The surface this nanobody covered on a lipoate–protein ligase from Chloroflexota was a patch of strands and loops, edged by a short stretch of helix. Neighbouring phenylalanines lay at its centre, with acidic side chains and exposed backbone nearby.

Target sequence: MKTATLTRKIPGGKLVRLDLTYSDHIESAKITGDFFLHPEDTLEALVAVIQGTALPINPTALTAKLEQVLADNNAQLIGASPADLVAILQEALT

Starting nanobody: QVQLQQSGGGLVQAGGSLRLSCAASGRTFLKQLVGWFRQAPGKEREFVGGIFGIEGITTYADSVRGRFTISRDDAKATVYLQMNSLKPEDTAVYYCATNEGEDDSPGTGYKIIWGQGTQVTVSS

Co-folded model of the target and the binder:
Amino acid sequence: MKTATLTRKIPGGKLVRLDLTYSDHIESAKITGDFFLHPEDTLEALVAVIQGTALPINPTALTAKLEQVLADNNAQLIGASPADLVAILQEALT
Amino acid sequence: QVQLQQSGGGLVQAGGSLRLSCAASGRTFLKQLVGWFRQAPGKEREFVGGIFGIEGITTYADSVRGRFTISRDDAKATVYLQMNSLKPEDTAVYYCATNEGEDDSPGTGYKIIWGQGTQVTVSS
Repeated sequence: MKTATLTRKIPGGKLVRLDLTYSDHIESAKITGDFFLHPEDTLEALVAVIQGTALPINPTALTAKLEQVLADNNAQLIGASPADLVAILQEALT
Repeated sequence: QVQLQQSGGGLVQAGGSLRLSCAASGRTFLKQLVGWFRQAPGKEREFVGGIFGIEGITTYADSVRGRFTISRDDAKATVYLQMNSLKPEDTAVYYCATNEGEDDSPGTGYKIIWGQGTQVTVSS
């Protein structure tokens, strides 16, 4: 079981932090930072998709899944994008 | 916890201007995300604009871009929403918001902290 913590500044000054535990899959994930997610309960659904993702991640497929979570929850993610989150995940896992 | 106290608002004629204030209290307020949302009767709360990070990068909803301006006074721990060229469709309760976090670090959770809301009414 490995751990990773990564904080990255998205262009435009927004900070995103990931705290991960992983093996051949992402076991746990925590996402915090300078963004809004409304409604807030959508965060649990985003984390659920990330947790259980097999490594190496397919960034296009994972981004699409996260976009679908936002659509399904009628959610607004402001200050970051699903692609931003996946890029940071990929960096944390390399 | 950060607490947000709003002030300003009121009744204004179309084409007029108002400035809303959102002051943080109860803890250090440094360079955090502050957003403005609004909710018209019978509608969902919608994002209006926000100010991000130490650089103070602003983002606006299309419906207000060019008319609304967000600014920040770090010494007063206050964010302002300057609303110009107001239209009747801008009538709503306006809320400022931040996320749960401390100082210039991301927080351990992601919970929105709302101000108490202030009514803006734009008459024709």

Residues are numbered sequentially along each chain, not by an antibody scheme. All structures and binding outcomes here were computed, and none was measured.

At the start, the binder's Leu33, Phe37, Ala97 and Tyr110 surrounded the target's Phe36. In the binder's CDR3 loop, Asn99, Tyr110 and Ile112 made hydrogen bonds, while CDR2 reached the target's Lys9, Gly12, Lys14 and Ile78. Each candidate mutated the working design, the best nanobody so far, and was compared with it.

## Candidate 1: position 112

Ile112Phe, in CDR3, was predicted to diminish binding. Isoleucine had rested against the target's His38 and Glu40, with its backbone hydrogen-bonded to Glu40. Phenylalanine met the target's Phe36 instead and lost those contacts, suggesting that the ring fitted this spot less well than a compact, branched side chain.

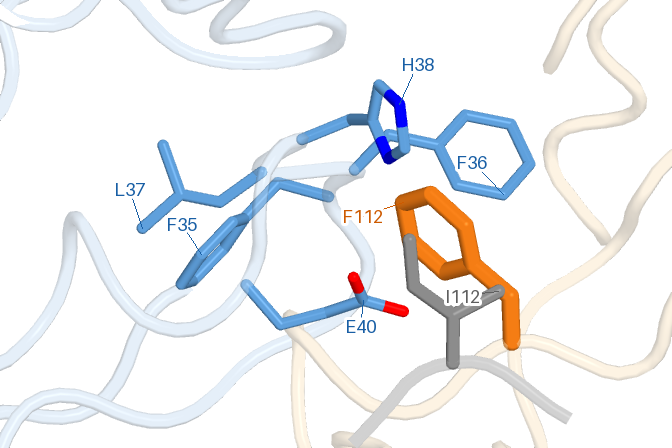
Ile112Phe near the target's Phe36, His38 and Glu40, with the old side chain gray, the new one orange and target residues blue. These views use one predicted model apiece and draw its polar contacts as dashes; some don't hold up in repeat predictions, and the text doesn't count them.

## Candidate 2: positions 52 and 112

With Phe52Ser and Ile112Arg together, computed binding went down. The binder could not be placed reliably, so its new contacts were unknown. Serine removed a CDR2 ring that had touched the target's Lys14 and Ile78, and arginine put a long, charged chain beside the target's His38 and Glu40. Either could have been responsible.

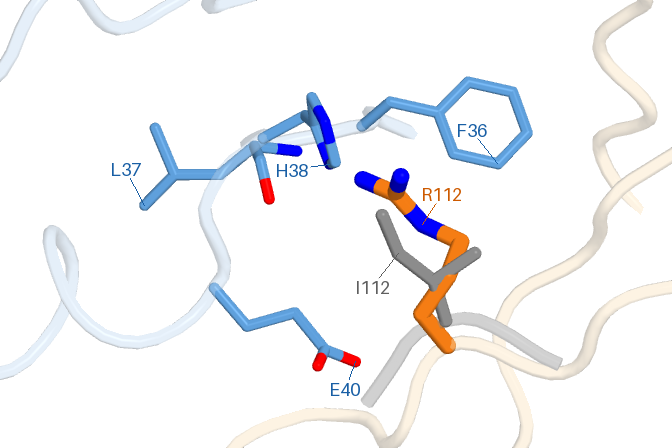
Ile112Arg laid onto the earlier design's pose, near the target's His38 and Glu40.

## Candidate 3: position 52

Phe52Pro alone was predicted to diminish binding, again leaving the pose uncertain. Proline restricts the backbone and lacks the reach of a phenyl ring, so it may have distorted CDR2 or left the target's Lys14 and Ile78 uncovered.

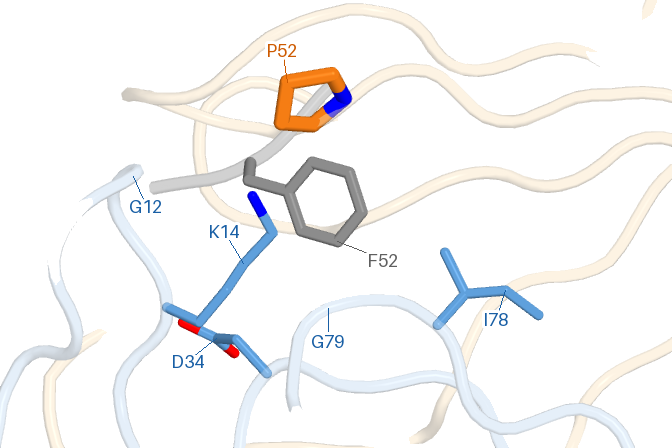
Phe52Pro near the target's Lys14 and Ile78.

## Candidate 4: positions 106 and 110

Pro106Gln and Tyr110Lys, both in CDR3, left computed binding about level, and the working design stayed. Gln106 gave up proline's contact with the target's Gly33. Tyrosine had lain along the target's Phe35, Phe36 and Leu37, hydrogen-bonding to the Leu37 backbone, whereas lysine only grazed Glu40. The binder's Asn99 exchanged its bond to Gly33 for contact with Phe36. The contacts did not explain why these losses cost so little.

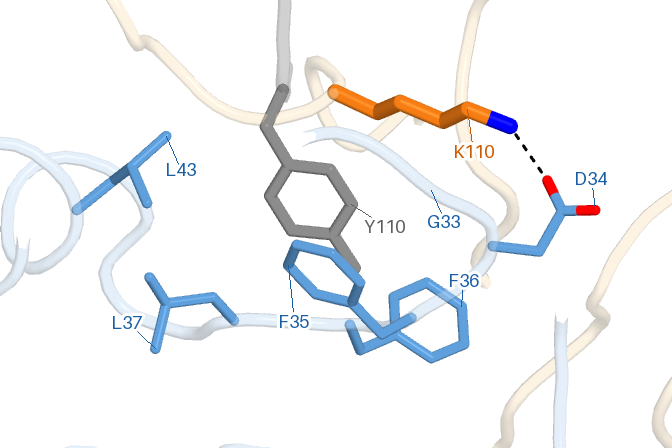
Tyr110Lys near the target's Phe35, Phe36 and Leu37.

## Candidate 5: position 99

Computed binding went down with Asn99Asp. The asparagine had hydrogen-bonded to the backbone of the target's Gly33 and Phe35. Aspartate has nearly the same shape but lacks the amide hydrogens, and it lost those bonds while bringing negative charge close to the target's Asp34. Both effects probably hurt. The binder's Leu33 also slipped off Asp34.

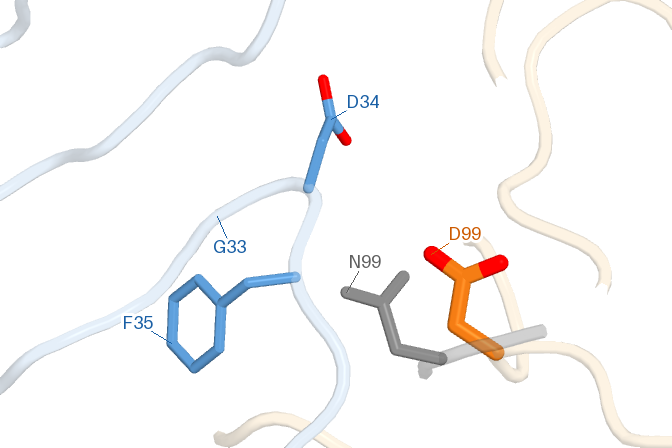
Asn99Asp beside the target's Gly33, Asp34 and Phe35.

## Candidate 6: position 108

Thr108Asp, in CDR3, was predicted to boost binding and entered the working design. Threonine had only brushed the target's Thr32, and aspartate made no consistent contact. Its contacts therefore offered no explanation, though a change in the loop's shape was possible.

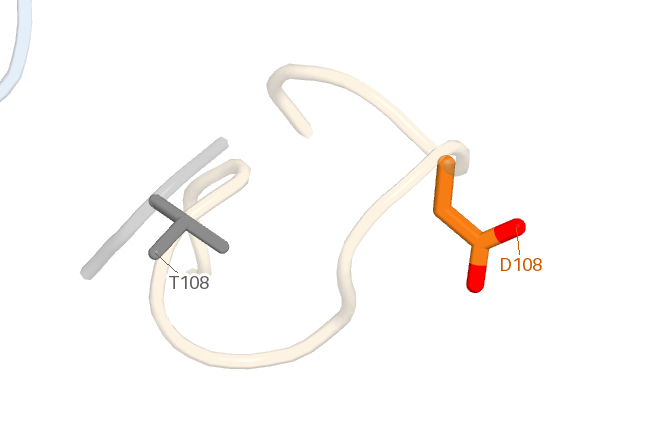
Thr108Asp with the old binder laid onto the new pose and no target residue close enough to draw.

## Candidate 7: position 98

Thr98Asp sent computed binding down. Both side chains only skimmed the target's Phe36, and the losses appeared elsewhere. The binder's Ile112 lost its contact with His38 and its backbone bond to Glu40, and the backbone of the binder's Arg45 let go of the target's Gln76. A charge at the base of CDR3 may have shifted how the binder sat.

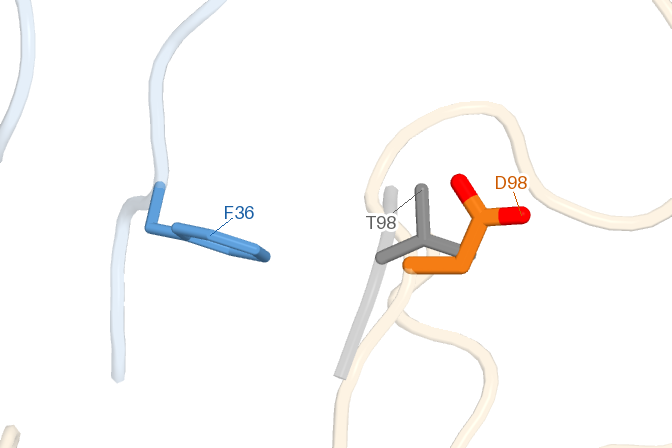
Thr98Asp beside the target's Phe36.

## Candidate 8: positions 31 and 110

Pairing Lys31Arg with Tyr110Phe was predicted to diminish binding. Neither CDR1 residue at position 31 engaged the target consistently. In the working design, Tyr110 hydrogen-bonded to the backbone of the target's Phe35 and Leu37. Phenylalanine, lacking the hydroxyl, made only nonpolar contacts with the target's Ile31, Phe35 and Leu43. The lost bonds were a plausible cause, although neither mutation was isolated and the Lys110 candidate had held level without such bonding.

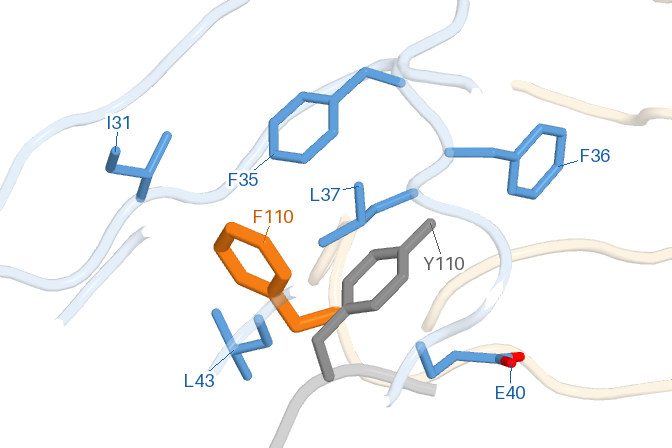
Tyr110Phe among the target's Ile31, Phe35, Leu37 and Leu43.

## Candidate 9: positions 57 and 101

Ile57His and Gly101Phe raised computed binding, and both were carried forward. In CDR2, histidine touched the target's Gly12 as isoleucine had. In CDR3, where glycine had made no lasting contact, the new ring lay against the target's Thr32, Gly33 and Phe35. Covering that surface seemed the likelier source of the gain, but the pair was never separated. The gain came despite the binder's Asp108 nearing the like-charged Glu44 of the target, and Tyr110 losing its bond to Phe35.

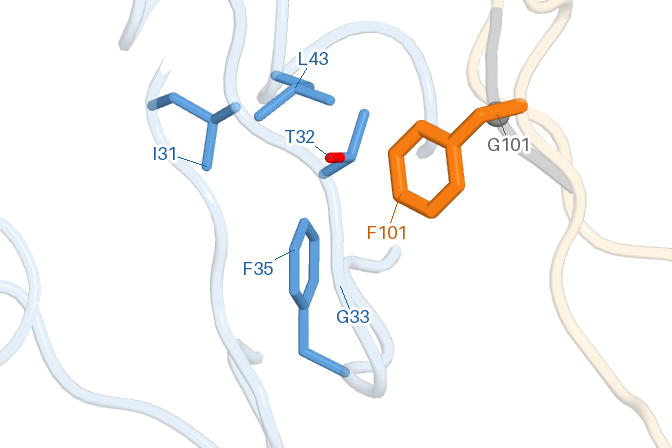
Gly101Phe near the target's Thr32, Gly33 and Phe35.

## Candidate 10: position 33

Leu33Arg, in CDR1, was predicted to diminish binding. Leucine had spanned the target's Asp34, Phe35 and Phe36. Arginine formed a salt bridge with Asp34 and still met Phe36, but lost Phe35. A nonpolar fit against these rings was apparently worth more than the charge pair.

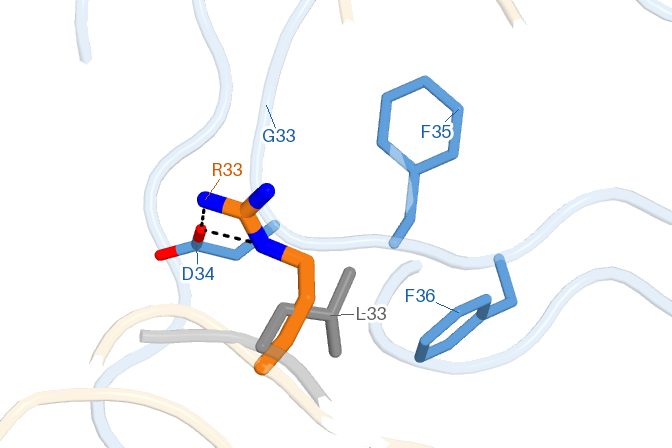
Leu33Arg beside the target's Asp34, Phe35 and Phe36.

## Candidate 11: positions 52, 53, 55 and 98

Under Phe52Trp, Gly53Leu, Glu55Asp and Thr98Asn, computed binding went up, and this became the working design. Trp52 kept contact with the target's Lys14, traded Ile78 for Gly79 and hydrogen-bonded to the Asp34 backbone, which phenylalanine's side chain cannot do. The shorter Asp55 lost glutamate's salt bridge to the target's Lys9. Position 53 still made no consistent contact, and Asn98 only skimmed Phe36.

Elsewhere, the binder's Gln32 reached the target's Asp34, its Phe37 met His38, and its Phe47 backbone bonded to Gln76. Tryptophan offered the most direct explanation, but no mutation could be credited alone.

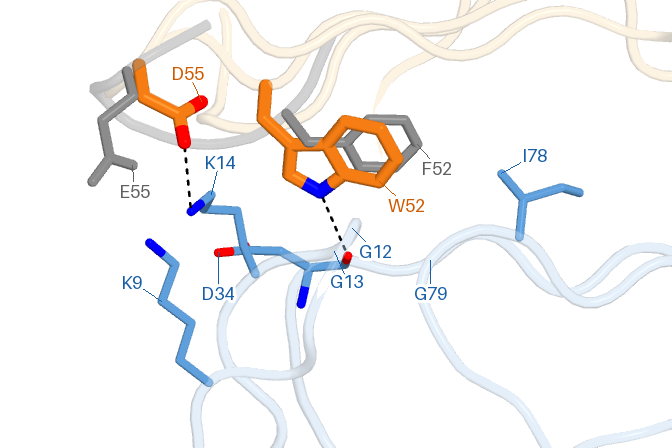
Phe52Trp and Glu55Asp near the target's Lys9, Lys14, Asp34 and Gly79.

## Candidate 12: positions 33 and 99

The combination of Leu33Gln and Asn99Ser was predicted to diminish binding. Gln33 lost leucine's contact with the target's Phe35. The shorter Ser99 kept the hydrogen bond to the Phe35 backbone but lost the one to Gly33. The binder's Ala97 and Ile112 also left the target's Phe36. New contacts, including the binder's Trp52 with Phe36 and Phe101 with Leu43, apparently did not compensate.

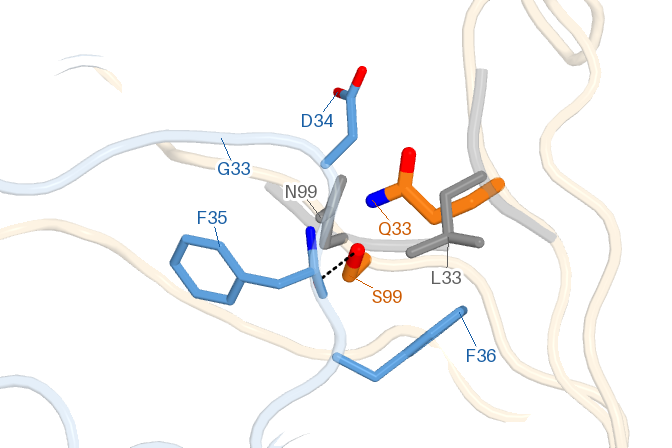
Asn99Ser and Leu33Gln around the target's Gly33, Asp34, Phe35 and Phe36.

## Candidate 13: positions 52 and 112

Trp52Tyr with Ile112Gln drove computed binding sharply down, and no dependable pose emerged. Tyrosine replaced the larger ring that had reached the target's Lys14, Gly79 and Asp34. Glutamine replaced a nonpolar side chain that by now touched the target's Phe36, His38 and Glu40. Disturbing both sites at once may explain the size of the drop.

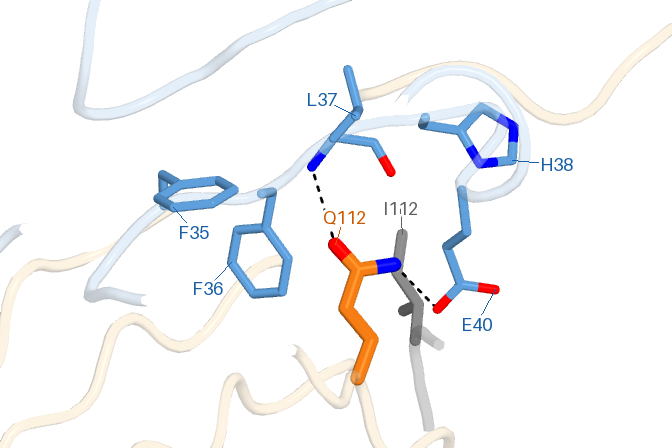
Ile112Gln near the target's Phe36, His38 and Glu40.

## Candidate 14: positions 35, 54, 98 and 107

Gly35Tyr, Ile54Val, Asn98Pro and Gly107Val were together predicted to diminish binding greatly, and the binder's position became uncertain. The original residues had hardly engaged the target: Gly35 and Asn98 brushed its Phe36, Gly107 brushed its Glu44, and Ile54 made no regular contact. Tyrosine might have crowded Phe36, or proline and valine might have strained CDR3, but the cause could not be singled out.

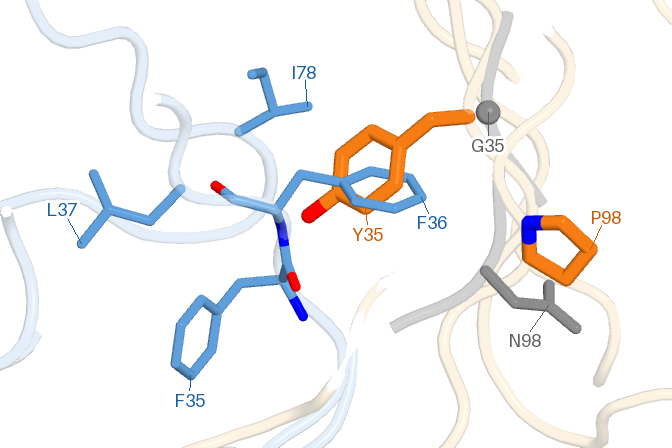
Gly35Tyr and Asn98Pro laid onto the earlier design's pose, near the target's Phe35 and Phe36.

## Candidate 15: position 33

With Leu33Gln alone, computed binding went down, so this mutation was costly even without Ser99. Glutamine kept contact with the target's Asp34 and Phe36 but, like arginine, lost Phe35. The binder's Ala97 and Ile112 again left Phe36, while its Trp52 and Asn99 picked up contacts. The pattern suggested that a polar side chain suited this aromatic patch poorly.

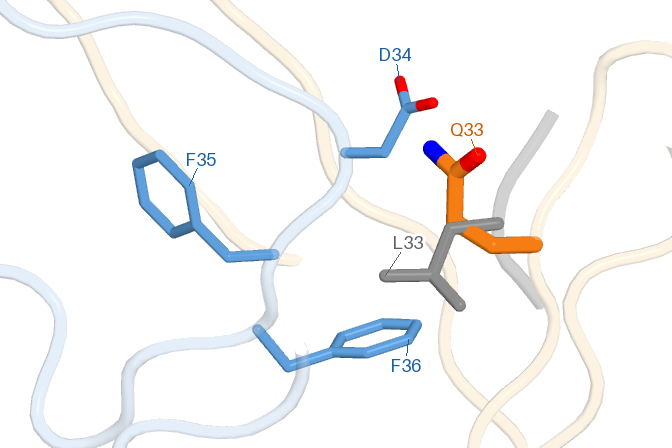
Leu33Gln beside the target's Asp34, Phe35 and Phe36.

## Candidate 16: positions 33 and 110

Leu33Gly and Tyr110Arg were predicted to diminish binding severely, leaving no trustworthy pose. Glycine removed the side chain covering the target's Asp34, Phe35 and Phe36. Arginine displaced a ring that had touched the target's Leu37, Glu40 and Leu43 and bonded to the Leu37 backbone. Earlier results made the loss of leucine a likely contributor, though arginine's share was unknown.

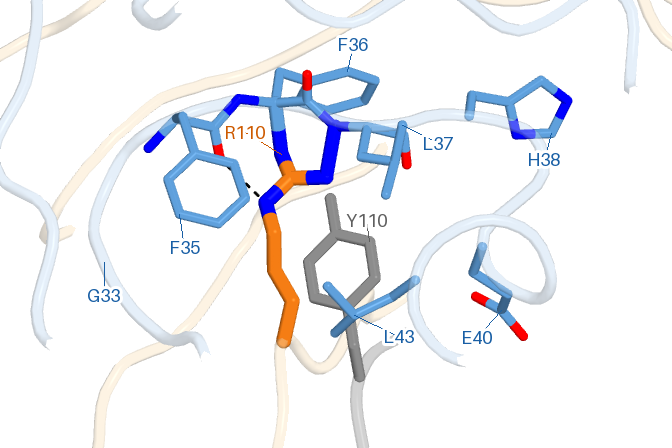
Tyr110Arg near the target's Leu37, Glu40 and Leu43.

## What the target wants

The best design was candidate 11, which carried Phe52Trp, Gly53Leu, Glu55Asp, Ile57His, Thr98Asn, Gly101Phe and Thr108Asp. Its computed binding was far above that of the starting nanobody, and its interface was modelled with confidence.

Final nanobody: QVQLQQSGGGLVQAGGSLRLSCAASGRTFLKQLVGWFRQAPGKEREFVGGIWLIDGHTTYADSVRGRFTISRDDAKATVYLQMNSLKPEDTAVYYCANNEFEDDSPGDGYKIIWGQGTQVTVSS

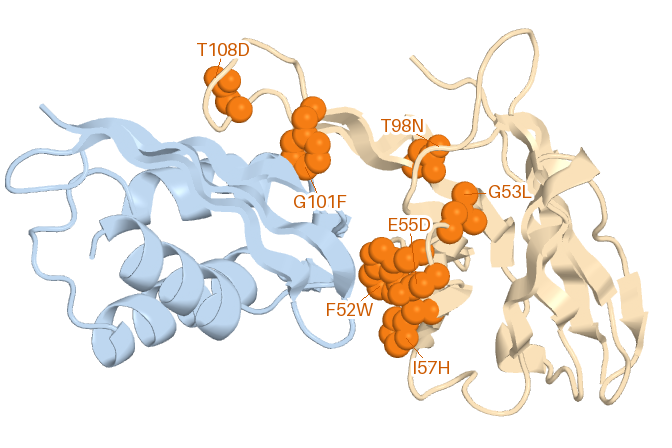
The final complex, with the target pale blue, the binder pale orange and the side chains that differ from the start as orange spheres.

The predictions favored a binder that covered the target's Phe35 and Phe36 with nonpolar side chains and hydrogen-bonded to the nearby backbone. The clearest preferences in the binder were leucine at 33 against those rings, a neutral amide at 99 for the Gly33 and Phe35 backbone, and branched isoleucine at 112 beside His38 and Glu40.

With less certainty, because they were tested alongside other mutations, the predictions favored tryptophan at binder position 52, phenylalanine at 101 over the target's Thr32, Gly33 and Phe35, and keeping tyrosine at 110. Aspartate at 108 helped for no visible reason.

They argued against polar or charged residues at 33, even with a salt bridge on offer, and against aspartate at 98 or 99, proline at 52 and a bulky phenyl ring at 112.